The target was a bacterial DUF4019 domain-containing protein.

Target sequence: MNEHDGQVDEARAAAEAWLAWVDRGDAHEAWRRASELFRRMVSEEKWRESLERAQLPVGRAVSRTFRSGTYTTELPGAPDGEYVVLEYATTFERKRNGVETVTMQREADGEWRLSGYYIR

Starting nanobody, numbered sequentially along the chain: QVQLVESGGRLVQTGGSLRLSCAASGDTFSIERTGWFRQAPGKEREFVAAINVDNGGSYYADSVAGRFTISRDNAKNTVALQMNSLKPEDTAIYYCAASDHPFSLPYWDYWGQGTQVTVSS

Co-folded model of the target and the binder:
Amino acid sequence: MNEHDGQVDEARAAAEAWLAWVDRGDAHEAWRRASELFRRMVSEEKWRESLERAQLPVGRAVSRTFRSGTYTTELPGAPDGEYVVLEYATTFERKRNGVETVTMQREADGEWRLSGYYIR
Amino acid sequence: QVQLVESGGRLVQTGGSLRLSCAASGDTFSIERTGWFRQAPGKEREFVAAINVDNGGSYYADSVAGRFTISRDNAKNTVALQMNSLKPEDTAIYYCAASDHPFSLPYWDYWGQGTQVTVSS
């Protein structure tokens, strides 16, 4: 039993709600719903451009399987805080064995919000 | 494709100040975020500060907030770390880092070789 399973479950639910906006192609809502840290790191326009570049070679997600979630308070390259790093095995239109890494950050209001997204 | 070179590390007294600089060369147009990490003897490398190229937004580790300031000169492709009120626990090798991906915490693609900062009692 992992002492942080409840936090991972909460972060996972929030991440999958956020991913639904990406899957619909709604870069605006995905950015608006991200953490304050994320919105400070990157403008909406840069987010839209960068997401399009990331998606171009692989296409849209077709199916997604949760693989792991790791709770940490010490995330390399990030401010101190509470984070969950989630990994998904994702089939994309043009890539069968893709991986999505979603980093969720717990904000002061207790909600988990997106602070990182990477397709590989 | 991107090279990062740090400078400015030296021995300073507790309470003193020091400015580190990092020069980037190569395909620098791809850099979206730059920052500083440090590694003390016997410890894991830890985050210090970062600044985003797009909007100049910056953020800091709690241990240095209020004492350190990160800044960037986009025309010269340099990033600096102004370190004030230095403490012995700030002693470390300081590494410049950069990422060409604006939203991939915690991923950093390029690393410098480091510059030693030693804060004496």

All structures here were predicted, and each effect on binding was computed from the modelled interface rather than measured.

The first step, F103L/Y107R in CDR3, lowered predicted affinity relative to the starting design. Binder Phe103 had rested against target Phe38, Trp47, Ser50 and Tyr117. Leucine kept the backbone hydrogen bond with Tyr117 but packed against only Trp47 and Ser50, while Arg107 hardly reached target Tyr118, on which the tyrosine had lain. Lost aromatic packing was a plausible cause, though neither substitution was tested alone. Both were dropped.

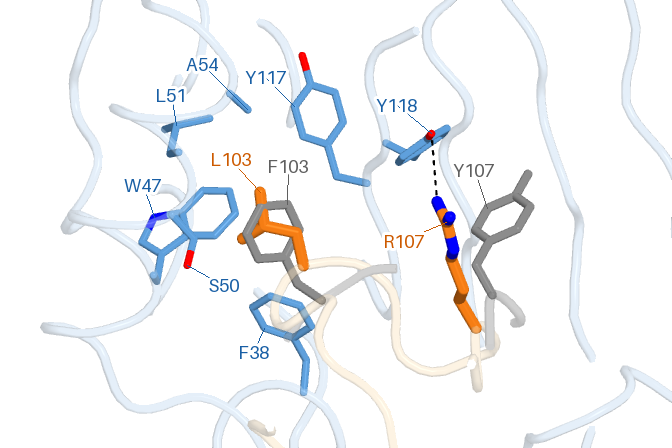
F103L/Y107R near target Phe38, Trp47, Tyr117 and Tyr118, with old side chains in gray, new ones in orange and target residues in blue. Only one of the repeated predictions is pictured each time, with dashes for its possible hydrogen bonds; a bond that most other predictions lack is treated as absent in the text.

With L105F, also in CDR3, predicted affinity was higher than for the starting design. The leucine had contacted target Met41, Ala78 and Ser115, with a backbone hydrogen bond to target Thr103. Phenylalanine gave up Ser115 and Thr103 but added target Leu37 and Pro79, suggesting that a larger ring covered this nonpolar surface better. The variant became the best design so far.

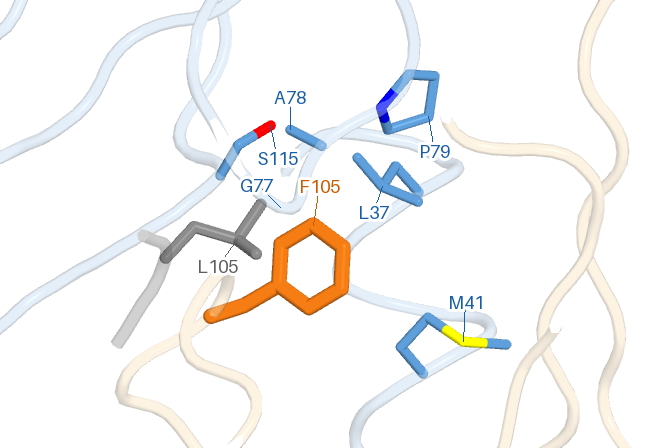
L105F among target Leu37, Met41, Ala78, Pro79 and Ser115.

Adding the CDR3 pair F103L/P106S increased predicted affinity greatly. This time Leu103 retained packing with target Phe38, Trp47 and Ser50, and it made a backbone hydrogen bond with target Tyr117 where the preceding design had only packing. Ser106 kept the proline's contact with target Leu75 but released Gly77 and Ala78, and binder Tyr59 gained a hydrogen bond to the Gly77 backbone. Removing the rigid proline may have let the loop settle, although the gain could not be assigned to either substitution. Both were carried forward.

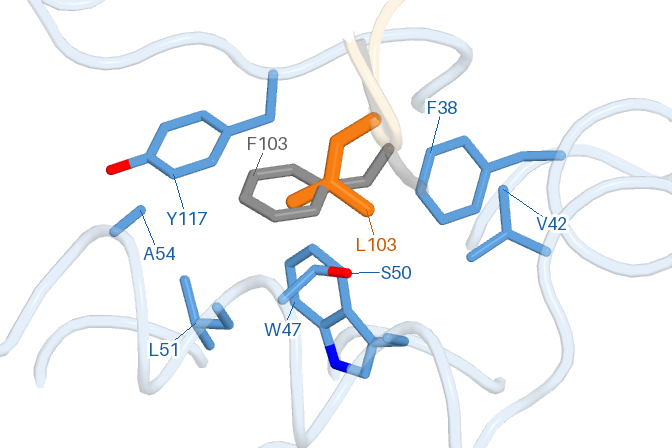
F103L beside target Phe38, Trp47, Ser50 and Tyr117.

E32Y/R33F/H101F/F105Q, spanning CDR1 and CDR3, was computed to be strongly unfavorable. In the best design so far, Glu32 formed a salt bridge with target Lys46, Arg33 grazed target Met41, His101 lay on target Tyr118, and Phe105 met target Leu37, Phe38, Met41 and Ser115. The variant could not be placed reliably on the target, so its contacts were unknown. Removing the acid and putting a polar amide on a hydrophobic patch were both possible causes. The set was discarded.

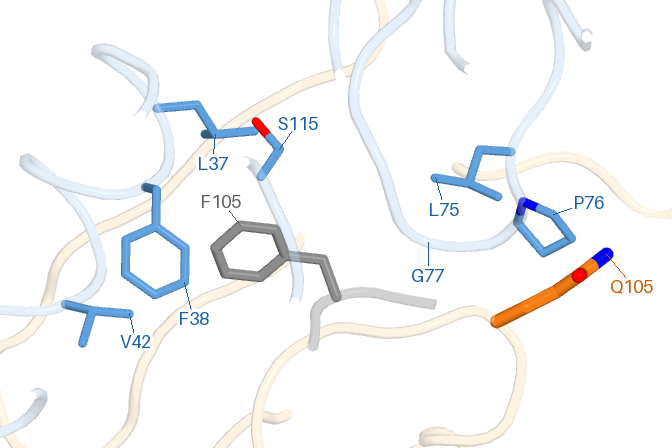
F105Q, with the variant laid onto the earlier design's pose, near target Leu37, Phe38 and Ser115.

Predicted affinity fell sharply with N55D in CDR2, which was not kept. The asparagine had only brushed target Arg40 and Met41, and aspartate made no lasting contact despite the positive charge of Arg40. In the framework, binder Phe47 lost target Ala78 and binder Asp62 lost target Asp80. The local contacts did not explain so large an effect.

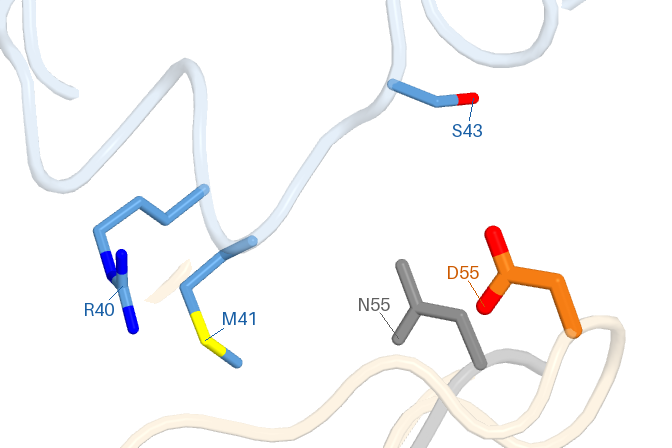
N55D near target Arg40, Met41 and Ser43.

The predicted effect of N52S, in the same loop, was positive. Serine, like asparagine, lay against target Met41 and hydrogen-bonded to its backbone. Nearby, binder Asp54 gained hydrogen bonds to the side chain and backbone of target Ser43, so the smaller residue may have let CDR2 sit closer. Ser52 joined the best design so far.

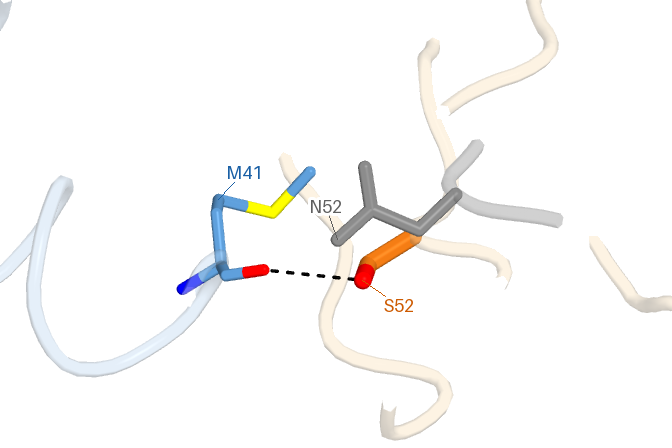
N52S beside target Met41.

S106M in CDR3 left predicted affinity about the same. Methionine kept the serine's contact with target Leu75 and extended to target Val85, but the extra nonpolar contact apparently offered little net benefit. Ser106 stayed.

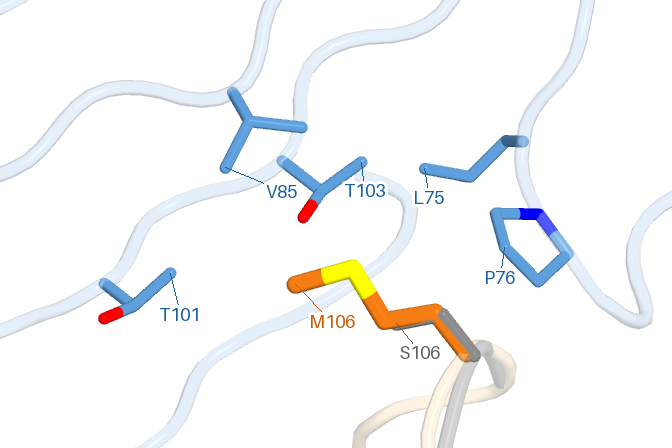
S106M near target Leu75, Pro76 and Val85.

The next step, F105S in CDR3, brought a large decrease in predicted affinity. The phenylalanine had packed against target Leu37, Phe38, Met41 and Val42. Serine still touched all but Val42 and added hydrogen bonds to the backbone and side chain of target Ser115. Those bonds apparently could not replace the nonpolar surface buried by a ring, and Phe105 was retained.

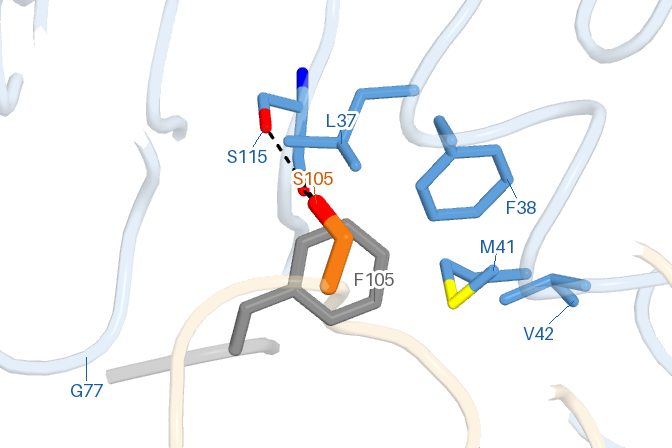
F105S among target Leu37, Phe38, Met41, Val42 and Ser115.

T34V/G57A/Y59M/L103M, spread over all three CDRs, was computed to be favorable. Binder position 34 had no stable contact before or after. Ala57 packed against target Arg40 and Met41, which glycine had only skimmed. Met59 kept the tyrosine's contacts with target Leu37, Met41, Ala78 and Pro79 but lost the packing and hydrogen bond at Gly77. Met103 exchanged target Phe38 for packing with Leu51 and Tyr117, preserving the backbone hydrogen bond. A closer nonpolar fit was a reasonable inference, though no single substitution could be credited. All four entered the best design so far.

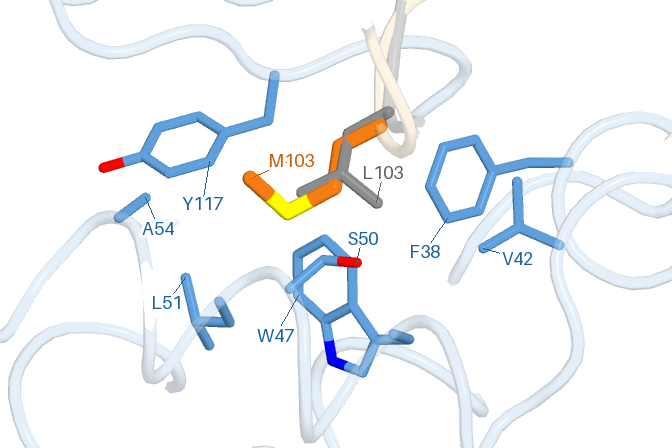
L103M beside target Phe38, Trp47, Ser50, Leu51 and Tyr117.

The predicted effect of S104A/S106N in CDR3 was neutral. Ala104 remained as marginal to target Gly116 and Tyr117 as the serine had been, while Asn106 made firmer contact with target Leu75 and Pro76. As with methionine earlier, more contact at binder position 106 came with no evident gain, and the pair was not adopted.

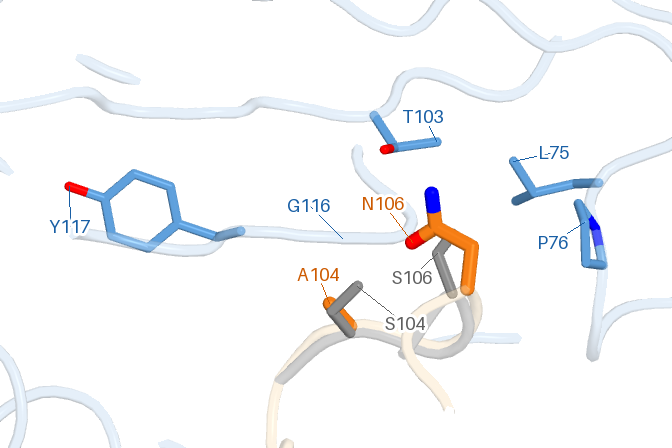
S104A/S106N near target Leu75, Pro76, Gly116 and Tyr117.

With E32R in CDR1, predicted affinity was much lower. The glutamate's salt bridge with target Lys46 gave way to a positive charge close to that lysine. Replacing attraction with repulsion was the likely explanation, and Glu32 was kept.

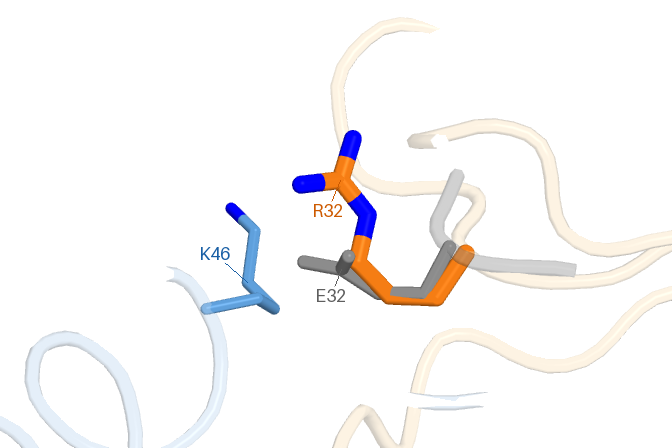
E32R beside target Lys46.

E32D/N55Y/A57E/H101V, involving every CDR, had a strongly negative predicted effect. Asp32 preserved the charge but lost the salt bridge with target Lys46, probably because it was too short. Tyr55 lay against target Ser43 in place of the asparagine's hydrogen bond to the target Arg40 backbone. Glu57 kept Arg40 but lost target Met41, and Val101 still contacted target Tyr118. The missing polar interactions may have mattered most, but the substitutions were not separated, and none was carried forward.

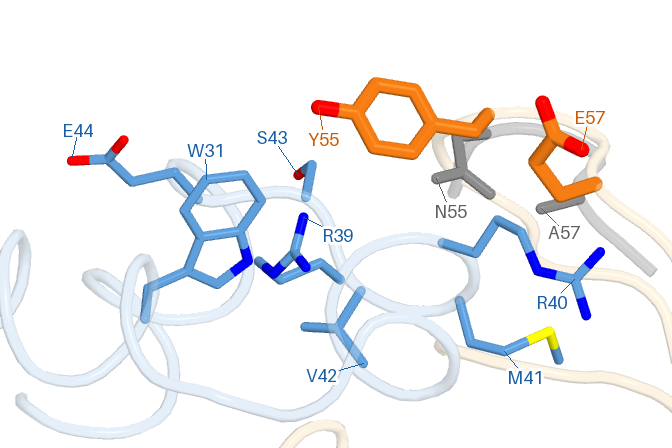
N55Y/A57E near target Arg40, Met41 and Ser43.

Predicted affinity was essentially unchanged by A50S/S104Q, in CDR2 and CDR3. Ser50, like alanine, made only glancing contact with target Met41, and it also grazed target Gly77. Gln104 reached further than serine, hydrogen-bonding to target Thr103 and packing against target Gly116. Meanwhile binder Phe47 and Met59 lost target Pro79, so gains and losses may have cancelled. The best design so far stood.

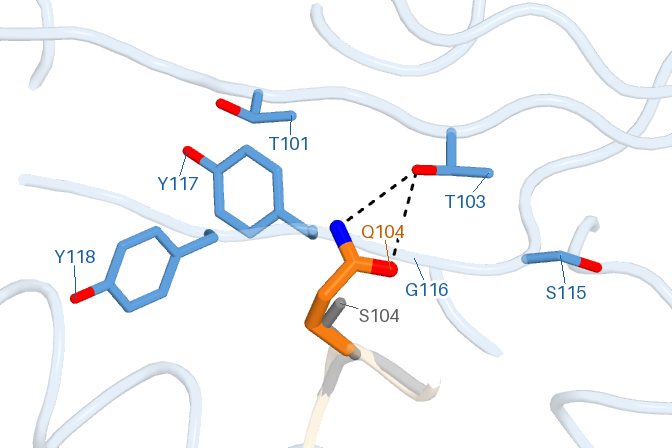
S104Q near target Thr103, Gly116 and Tyr117.

S52T in CDR2 was computed to be neutral. Threonine preserved the hydrogen bond to the backbone of target Met41 but lost the serine's packing there. Either small hydroxyl residue appeared adequate, and Ser52 remained.

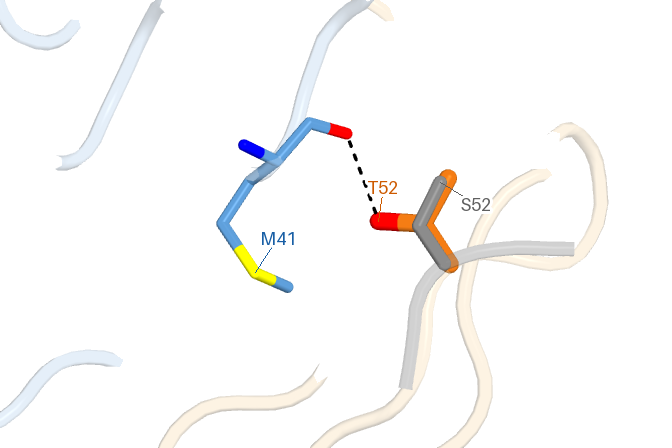
S52T beside target Met41.

P102R/S104H/F105Y/Y107R in CDR3 decreased predicted affinity steeply. Pro102 had rested on target Ser50, whereas arginine brought a like charge against target Lys46. Tyr105 lost target Phe38 and Met41 while gaining Ser115. His104 picked up packing with target Tyr118, and Arg107 hydrogen-bonded to that residue in place of the tyrosine's packing. Charge repulsion and poorer hydrophobic burial would both fit earlier steps, but neither was isolated here. The variant was set aside.

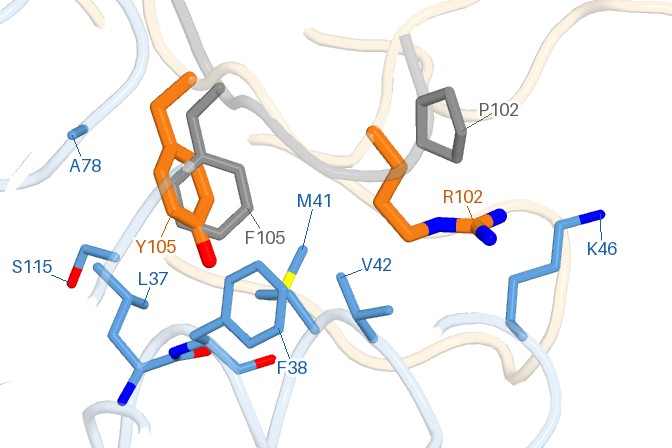
P102R/F105Y near target Leu37, Phe38, Met41 and Lys46.

The best design overall carried T34V/N52S/G57A/Y59M/F103M/L105F/P106S. Its predicted affinity was far higher than that of the starting nanobody, and its interface was modelled with confidence.

Final sequence: QVQLVESGGRLVQTGGSLRLSCAASGDTFSIERVGWFRQAPGKEREFVAAISVDNGASMYADSVAGRFTISRDNAKNTVALQMNSLKPEDTAIYYCAASDHPMSFSYWDYWGQGTQVTVSS

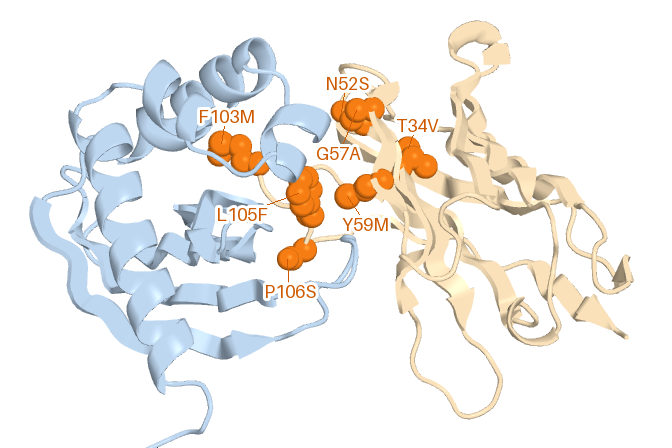
The whole final complex, with the target in pale blue, the binder in pale orange and side chains that differ from the start as orange spheres.

The predictions favored a hydrophobic center, with phenylalanine at binder position 105 against target Leu37, Phe38, Met41 and Ala78. Beside it, the better designs had methionine or leucine at 103, lying on target Trp47 and Ser50 and pairing backbone to backbone with target Tyr117. Binder Ala57 and Met59 extended the cover around Met41, though these and the residues at 103 were only tested in combinations. Binder Phe37, Phe47 and Trp108, never varied, lined the target loop from Gly77 to Pro79, while binder His101 and Tyr107 rested on target Tyr118.

Around that center, the predictions favored glutamate at binder position 32 to reach target Lys46, a small hydroxyl residue at 52 near the target Met41 backbone, and neutral asparagine at 55 by target Arg40. Binder positions 50, 104 and 106 tolerated changes, but added contacts there brought no computed gain. The changes to avoid, by these predictions, were a positive charge near target Lys46, aspartate at binder position 55, and a polar replacement for Phe105, even one that added hydrogen bonds.